Engineer: What is the target, and where is the site?

Analyst: It is a bacterial periplasmic divalent cation tolerance protein. The site spans two helical stretches, an adjoining loop and the end of a strand. All structures and binding outcomes here are computed predictions, not laboratory measurements.

Engineer: The target sequence is: MSSPPPLRLLFSTCPDPASAARIAQVLVEERLAACVSRLPGVHATYRWQDVVEQAEEVLLLIKTAADRIPALQQRLCELHPFDLPELIELEVAGGLPAYLQWVYAETREEP

The starting antibody Fv, numbered sequentially along each chain, is: VH: QVQLQQSGPELEKPGASVKISCKASGYNFSYSSMNWVKQSHGKSLEWIGLIFIFIDSISYNQKFRGKATLTVDKSSSTAYMDLLSLTSEDSAVYFCARKSDDHRGFAYWGSGTPVTVSS VL: DIELTQSPAIMSASPGEKVTMTCSASSSLFDIHWYQQKSGTSPKRWIYDTSKLASGVPGRFSGSGSGNSYSLTISSVEAEDDATYYCQQFDNVPYTFGSGTKVEIK

The two are predicted to dock like this:
């Protein structure tokens, strides 16, 4: 039997709470993520097309398994209002074992 | 100014293939996606698929799998759609379409490429 | 696939009349988007995110609804509103369009 895949924490941002809620709902319903936390009040500063811009955004903290990320990326691009959505992946170095197992279990493609 | 310039009308025989182009300007093509939409005469709009250029990934409407093939040439900022094994049911106007940077919905449309498949 | 059913398929209106068309979805949606298409032209984004007017769209247009039921209203139609209006969902692939409501002004 192969080892369970490693877990990941992903960051993404949305332009508004409605988009963040929609994305969070779909990712959990489709078992692409175990949990999506939504943090309002993010103020982003970035360069886009040679202009430095400001925006208020909602941060998404996405808990999932590494083997779900290709499908998650595709689905996020389909749902996201931004042309180029942010998606940054971090390794999970450890955690409460029961919680990590729950994240793994909730991201299996079960019938 | 965002512009989507499509190739001109096509007249083809059944069984042939056609390649339609959509040249984009006025935005960063490589950080975007491109959608294709079919409109048969007197009928509604059908989404064919899209290519996410920044990850080189394609989503097809299952109805068009095996019929349409989506590609891009990043160096010329041009999206392409190949229609294979043409039949009279493929006669339609084909649009490329793009959402805006930060809103859903197709904000920008090409002028359309009519394809006529003669018997 | 999410089916969008538009009603009516065709309607006639005299200038100054209020018209309302509907778009019903087979599944609950977060938002609906509307396009105006005049004969021989490309569709134009008209209303996005259910109720937001695209740039240049006259204030007599409005959109409303939630879940499975959405509508587009023209408070006082004008001759230039003679067109076909399509609803579209952008929630799930395949993205789907309604069959259209043709508005004839006379």
């Amino acid at each position: 039997m192969s080892s369970p895949p490693p877990l990941r924490l992903l960051f993404s941002t949305c332009p508004d709470p409605a988009s963040a809620a929609r994305i969070a709902q779909v990712l959990v319903e489709e078992r692409l993520a175990a949990c999506v936390s939504r943090l309002p009040g993010v103020h982003a500063t970035y360069r886009w097309q040679d202009v430095v811009e400001q925006a208020e955004e909602v941060l998404l903290l996405i808990k999932t398994a590494a083997d779900r990320i290709p499908a998650l990326q595709q689905r996020l691009c389909e749902l996201h209002p931004f042309d180029l959505p942010e998606l940054i992946e971090l390794e999970v170095a450890g955690g409460l074992p029961a919680y990590l197992q729950w994240v793994y279990a909730e991201t299996r493609e079960e019938p | 100014q965002v512009q989507l310039q499509q190739s001109g009308p096509e007249l083809e025989k059944p069984g042939a293939s056609v390649k339609i182009s959509c040249k984009a300007s006025g935005y960063n093509f490589s950080y975007s996606s491109m959608n294709w939409v079919k409109q048969s005469h007197g009928k509604s709009l059908e989404w064919i698929g899209l290519i996410f250029i920044f990850i080189d990934s394609i989503s097809y409407n299952q109805k068009f799998r095996g019929k349409a093939t989506l590609t891009v040439d990043k160096s010329s900022s041009t999206a392409y759609m190949d229609l294979l094994s043409l039949t009279s049911e493929d006669s339609a106007v084909y649009f490329c379409a793009r959402k805006s940077d930060d809103h859903r919905g197709f904000a920008y449309w090409g002028s359309g490429t009519p394809v006529t498949v003669s018997s | 696939d999410i089916e969008l059913t538009q009603s009516p398929a065709i309607m006639s209106a005299s200038p100054g009349e209020k018209v309302t068309m509907t778009c019903s979805a087979s599944s609950s949606l977060f938002d609906i988007h509307w396009y105006q298409q005049k004969s021989g032209t490309s569709p134009k984004r008209w209303i996005y995110d259910t109720s937001k007017l695209a740039s240049g769209v006259p204030g007599r247009f409005s959109g409303s609804g939630s879940g499975n039921s959405y509508s587009l209203t023209i408070s006082s139609v004008e001759a230039e509103d003679d067109a076909t209006y399509y609803c579209q969902q952008f929630d799930n692939v395949p993205y789907t369009f309604g069959s259209g409501t043709k508005v004839e002004i006379k």

I'll mark binder residues VH or VL, leaving the target's unmarked. Should VH Y31K, VH F52Y and VL N92S go into affinity maturation together?

Analyst: No; they are predicted to undermine binding severely. Originally, VH Y31 in CDR-H1 rests on W48 and L84, VH F52 in CDR-H2 lies against Q74, C77 and E78, and VL N92 in CDR-L3 hydrogen-bonds to R75. The variant has no reliable placement on the target, and no single substitution can be blamed.

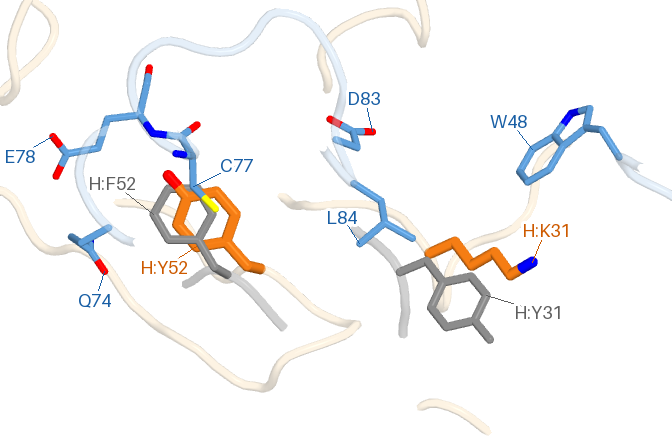
VH F52Y and VH Y31K near W48, Q74, C77, E78, D83 and L84, with old side chains gray, new ones orange and target residues blue. In every panel, a dashed line is a polar contact in that particular model; the description keeps to bonds found in a majority of the models.

Engineer: What is the expected affinity change for VH S59G?

Analyst: None to speak of. Glycine gives up this CDR-H2 serine's hydrogen bond to E78, while VL F30 in CDR-L1 gains contact with Q25 and V26. The bond looks dispensable, and the starting design remains the incumbent, our best so far.

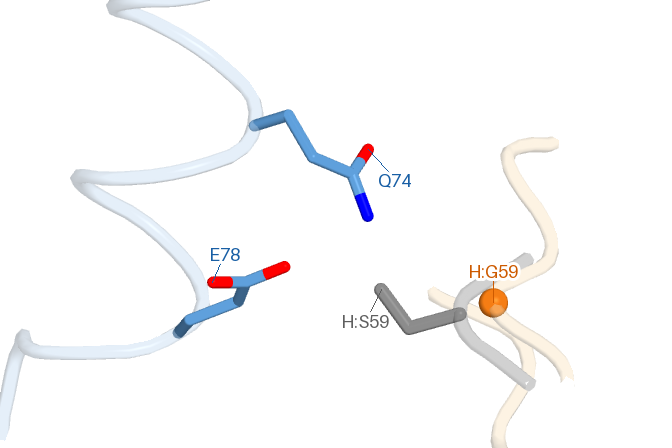
VH S59G beside Q74 and E78.

Engineer: Is VH H103F with VL D91K harmful or helpful?

Analyst: Neither; the prediction is roughly neutral, so both are dropped. VH 103 in CDR-H3 only grazes P81 with either ring. VL 91 goes from skimming R22, R75 and L79 to bonding with R75 through its backbone, which needs no particular side-chain charge.

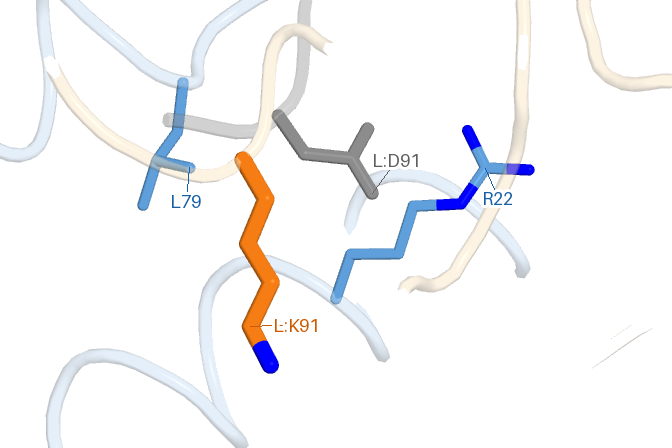
VL D91K beside R22 and L79.

Engineer: Should VL N92E go in?

Analyst: Optional; predicted binding seems unaffected, and it is left out. Glutamate might be expected to pair with R75, but it hardly reaches it, and the asparagine's hydrogen bond is lost.

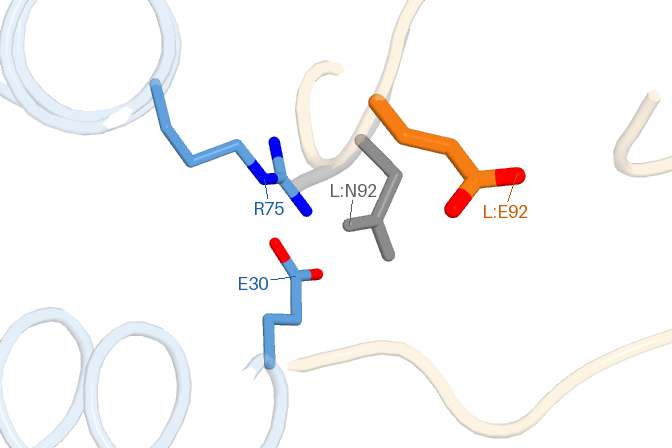
VL N92E beside E30 and R75.

Engineer: What affinity change is expected for VH H103Q?

Analyst: An increase, making it the new incumbent. Where histidine only brushed P81, glutamine forms a backbone-to-backbone hydrogen bond with it. The flexible side chain probably helps indirectly, letting CDR-H3 settle against the target loop. VL F30 and VL D91 gain contacts too, but those also appear in neutral rounds.

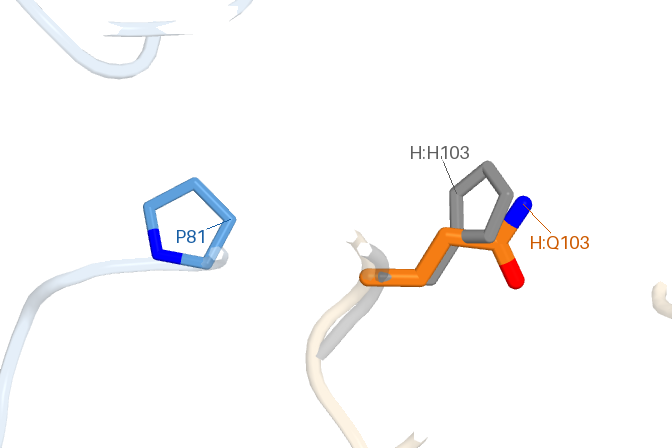
VH H103Q beside P81.

Engineer: Does VH S59R harm or help the complex?

Analyst: Neither, as modelled, so it is set aside. In the incumbent, serine hydrogen-bonds to Q74. Arginine instead leans on Q74 and forms a salt bridge with E78, perhaps an even trade once the cost of ordering a long, hydrated side chain is paid.

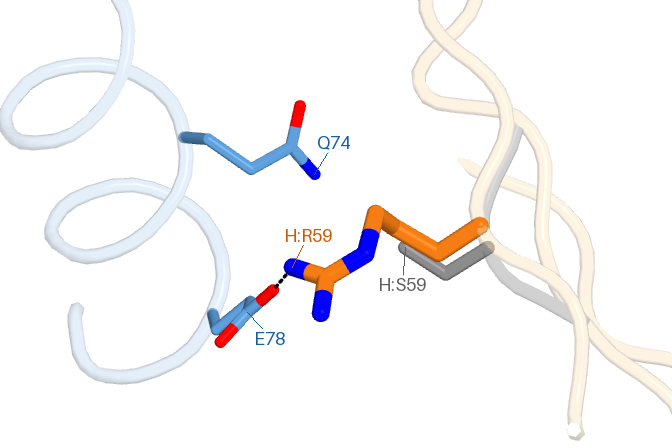
VH S59R beside Q74 and E78.

Engineer: Should we adopt VH Y27M, VH F52L and VL Y95T?

Analyst: No; they seem to weaken predicted binding. Leucine at VH 52 keeps Q74 and C77 but misses E78. VH 27 in CDR-H1 loses its faint touch on Q49, as VL 95 in CDR-L3 does on E78. VH Y31 and VH D101 also leave W48. Removing three rings may thin the packing, but their effects can't be separated.

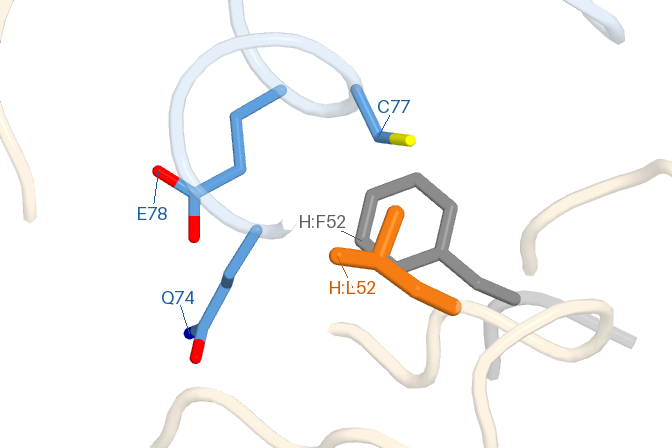
VH F52L beside Q74, C77 and E78.

Engineer: What is the expected affinity change for VH Y31N?

Analyst: A decrease, so tyrosine stays. The smaller asparagine keeps L84 but not W48. VH K99 in CDR-H3 also loses its bonds to the P81 and F82 backbone and its salt bridge with D83. New bonds from VH S33 to D83 apparently don't compensate.

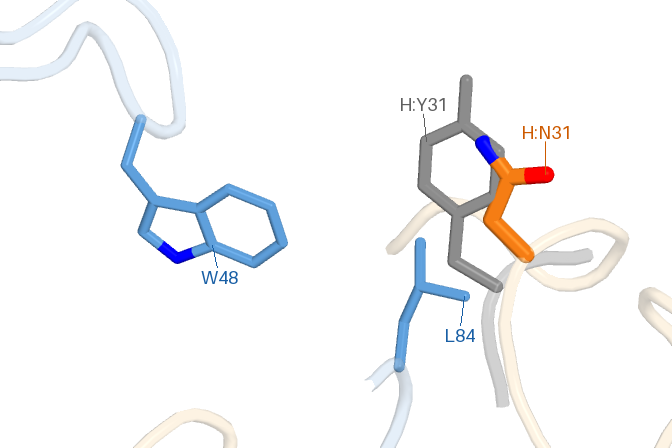
VH Y31N beside W48 and L84.

Engineer: Is the combination of VH D102Y, VH R104Y and VL F30S harmful or helpful?

Analyst: Roughly neutral in the prediction, and it isn't kept. In CDR-H3, VH 102 moves from F82 to Y46 and W48. VH 104 keeps P81 but swaps its like-charged neighbor R22 for P15 and a hydrogen bond to D16. VL 30 trades packing on R22, Q25 and V26 for contact with A18 and a hydrogen bond to R22. VH Y31 loses both partners, so gains and losses may cancel in a shifted pose.

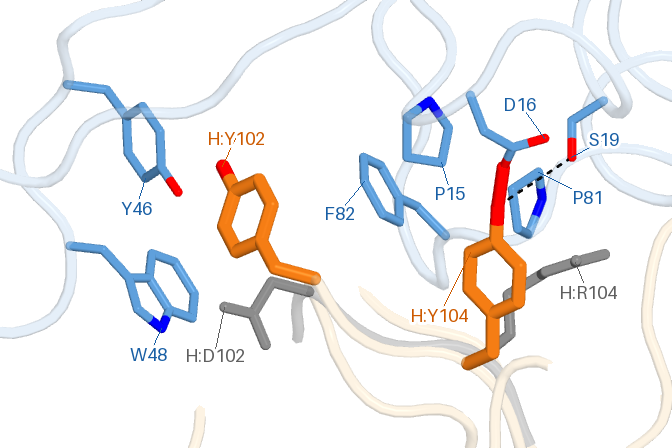
VH R104Y and VH D102Y, with the old binder laid onto the new pose, near P15, D16, S19, Y46, W48, P81 and F82.

Engineer: Should VL N92K go in?

Analyst: Optional; computed binding holds steady, and asparagine stays. Lysine lies against R75 instead of hydrogen-bonding to it. With either charge tolerated, this position seems undemanding.

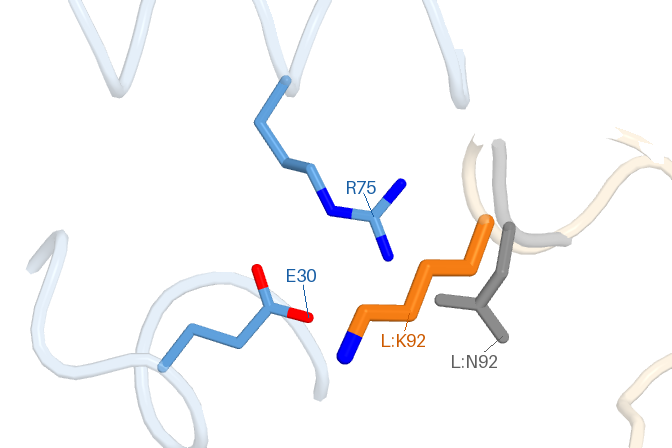
VL N92K beside E30 and R75.

Engineer: What affinity change is expected for VH S32R with VH F52I?

Analyst: A decrease, and the incumbent stands. VH 32 in CDR-H1 goes from grazing D83 to pressing on D83 and L84, while VH Y31 loses W48 and L84, perhaps crowded out. Isoleucine at VH 52 misses E78. Either substitution could be responsible.

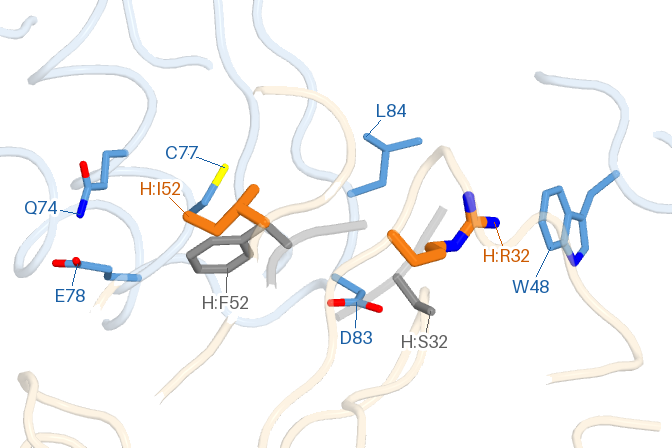
VH F52I and VH S32R near W48, Q74, C77, E78, D83 and L84.

Engineer: Is VL F90W with VL Y95F harmful or helpful?

Analyst: Helpful, by prediction, and both enter the incumbent. These CDR-L3 positions touch E78 only lightly before and after, with tryptophan also brushing L79. VH S59 regains its bond to E78, and VH K99 trades its F82 bond for packing on P81. The new rings may seat their neighbors better, but the contacts don't clearly explain the gain or credit either one.

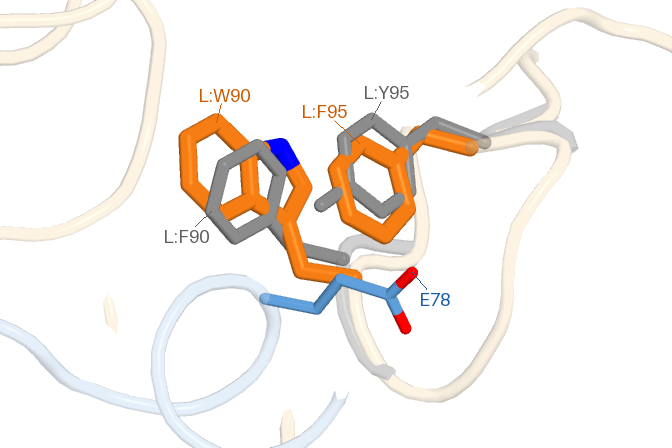
VL F90W and VL Y95F beside E78.

Engineer: Should VH Y31H and VH F52Y be taken forward?

Analyst: No; the pair is predicted to undermine binding. Histidine keeps L84 but loses W48. Tyrosine keeps Q74 and C77 but loses E78, and the VH S59 bond to E78 goes too. The extra hydroxyl may fit poorly, though this round doesn't isolate it.

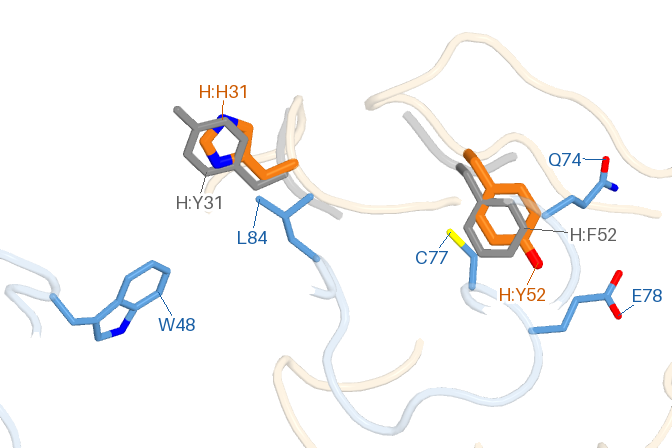
VH F52Y and VH Y31H near W48, Q74, C77, E78 and L84.

Engineer: What is the expected affinity change for VH F52I alone?

Analyst: A decrease, so phenylalanine stays. Isoleucine again holds Q74 and C77 without E78, and a new salt bridge from VL D31 to R22 doesn't rescue it. Hydrophobicity alone seems insufficient: a flat, unsubstituted ring apparently spans this stretch of helix best.

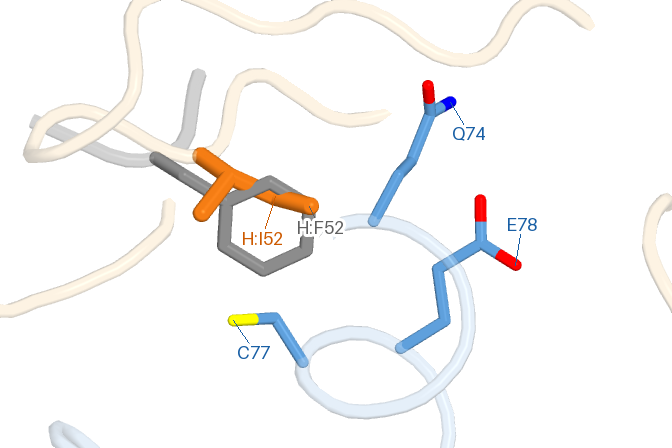
VH F52I beside Q74, C77 and E78.

Engineer: Does VH Y31N with VH S59R harm or help?

Analyst: Neither; the modelled effect is about neutral, and they aren't kept. Asparagine again loses W48. Arginine replaces serine's hydrogen bonds to Q74 and E78 with packing on Q74 and a salt bridge to E78. That might offset a loss, or asparagine may cost little in this background.

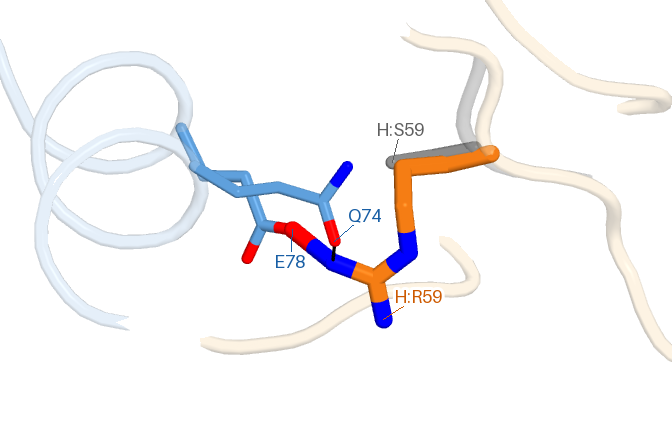
VH S59R beside Q74 and E78.

Engineer: Should VH I55L, VH S59R and VL V93P go in?

Analyst: Yes; they seem to boost predicted binding, and all three join the incumbent. VH 55 in CDR-H2 goes from skimming C77 to resting on Q73. The arginine lies along E78 and salt-bridges it, despite the like charge of R75 nearby. Proline at VL 93 eases off E78, while VL W90 gains a hydrogen bond to that residue's backbone. Proline may stiffen CDR-L3 usefully, but the credit belongs to the set.

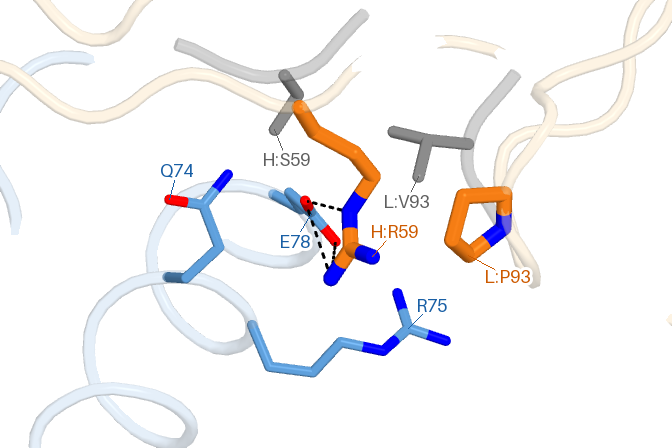
VH S59R and VL V93P near Q74, R75 and E78.

Engineer: What affinity change is expected for VH L55I, VH R104V and VL N92I?

Analyst: A decrease, so none is kept. VH 55 gives up Q73, and VL 92 loses its bond to R75. Valine at VH 104 removes the like charge near R22, but also the packing on R22 and P81, only grazing L79 and P81. The combined losses probably outweigh any electrostatic relief.

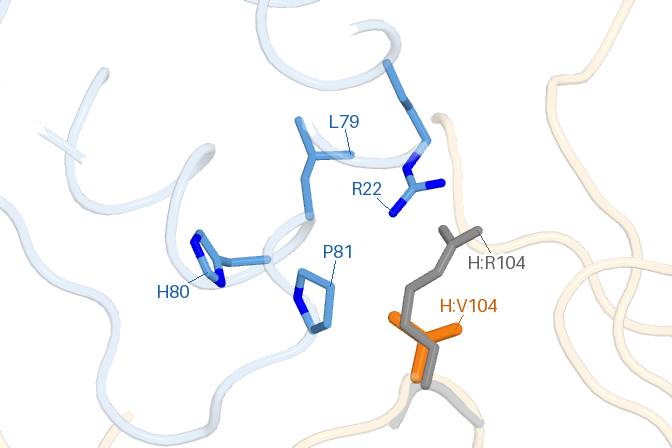
VH R104V near R22, L79, H80 and P81.

Engineer: Is VH Y31N harmful or helpful in this incumbent?

Analyst: Neither; it is predicted to be roughly neutral, and tyrosine stays. W48 contact goes again and L84 remains, while VH S32 gains a hydrogen bond to D83. This time VH K99 loses no bonds, which may explain why the same substitution hurt earlier but not here.

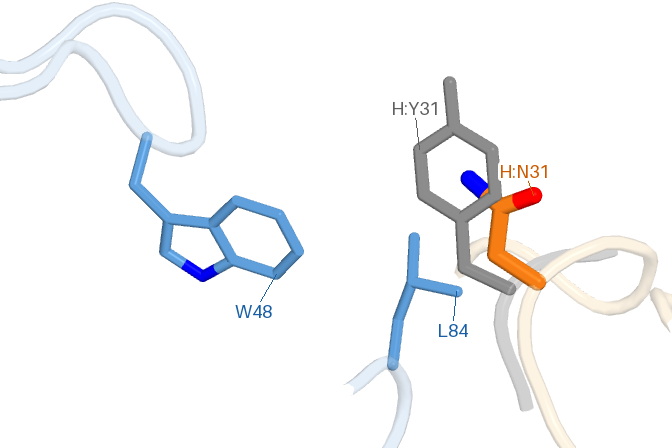
VH Y31N beside W48 and L84.

Engineer: Which design is best overall?

Analyst: The one carrying VH I55L, VH S59R, VH H103Q, VL F90W, VL V93P and VL Y95F. It is predicted to bind far better than the start, with a confidently modelled interface.

Its sequence is: VH: QVQLQQSGPELEKPGASVKISCKASGYNFSYSSMNWVKQSHGKSLEWIGLIFIFLDSIRYNQKFRGKATLTVDKSSSTAYMDLLSLTSEDSAVYFCARKSDDQRGFAYWGSGTPVTVSS VL: DIELTQSPAIMSASPGEKVTMTCSASSSLFDIHWYQQKSGTSPKRWIYDTSKLASGVPGRFSGSGSGNSYSLTISSVEAEDDATYYCQQWDNPPFTFGSGTKVEIK

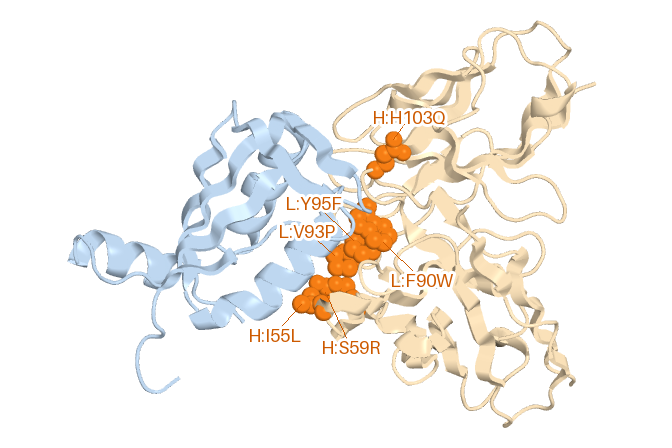
The whole final complex, with the target pale blue, the binder pale orange and side chains that differ from the start as orange spheres.

Engineer: What does this target want from a binder?

Analyst: On the helix from Q73 to L79, the predictions favor phenylalanine at VH 52 across Q74, C77 and E78, with VH F54 alongside on C77 and L84. They favor leucine at VH 55, arginine at VH 59 and proline at VL 93 as a set, and tryptophan at VL 90 with phenylalanine at VL 95 as a pair around E78.

On the loop from P81 to L84, they favor glutamine at VH 103 with its backbone bond to P81, while VH R98 and VH K99 supply positive charge for D83. Tyrosine at VH 31 covers W48 and L84, though the need for it depends on the background. VL F30 covers R22, Q25 and V26, and VL 92 accepts polar side chains of either charge.

They argue against replacing VH F52, even with tyrosine, against stripping packing from several positions at once, and against assuming that an opposite charge alone will improve binding.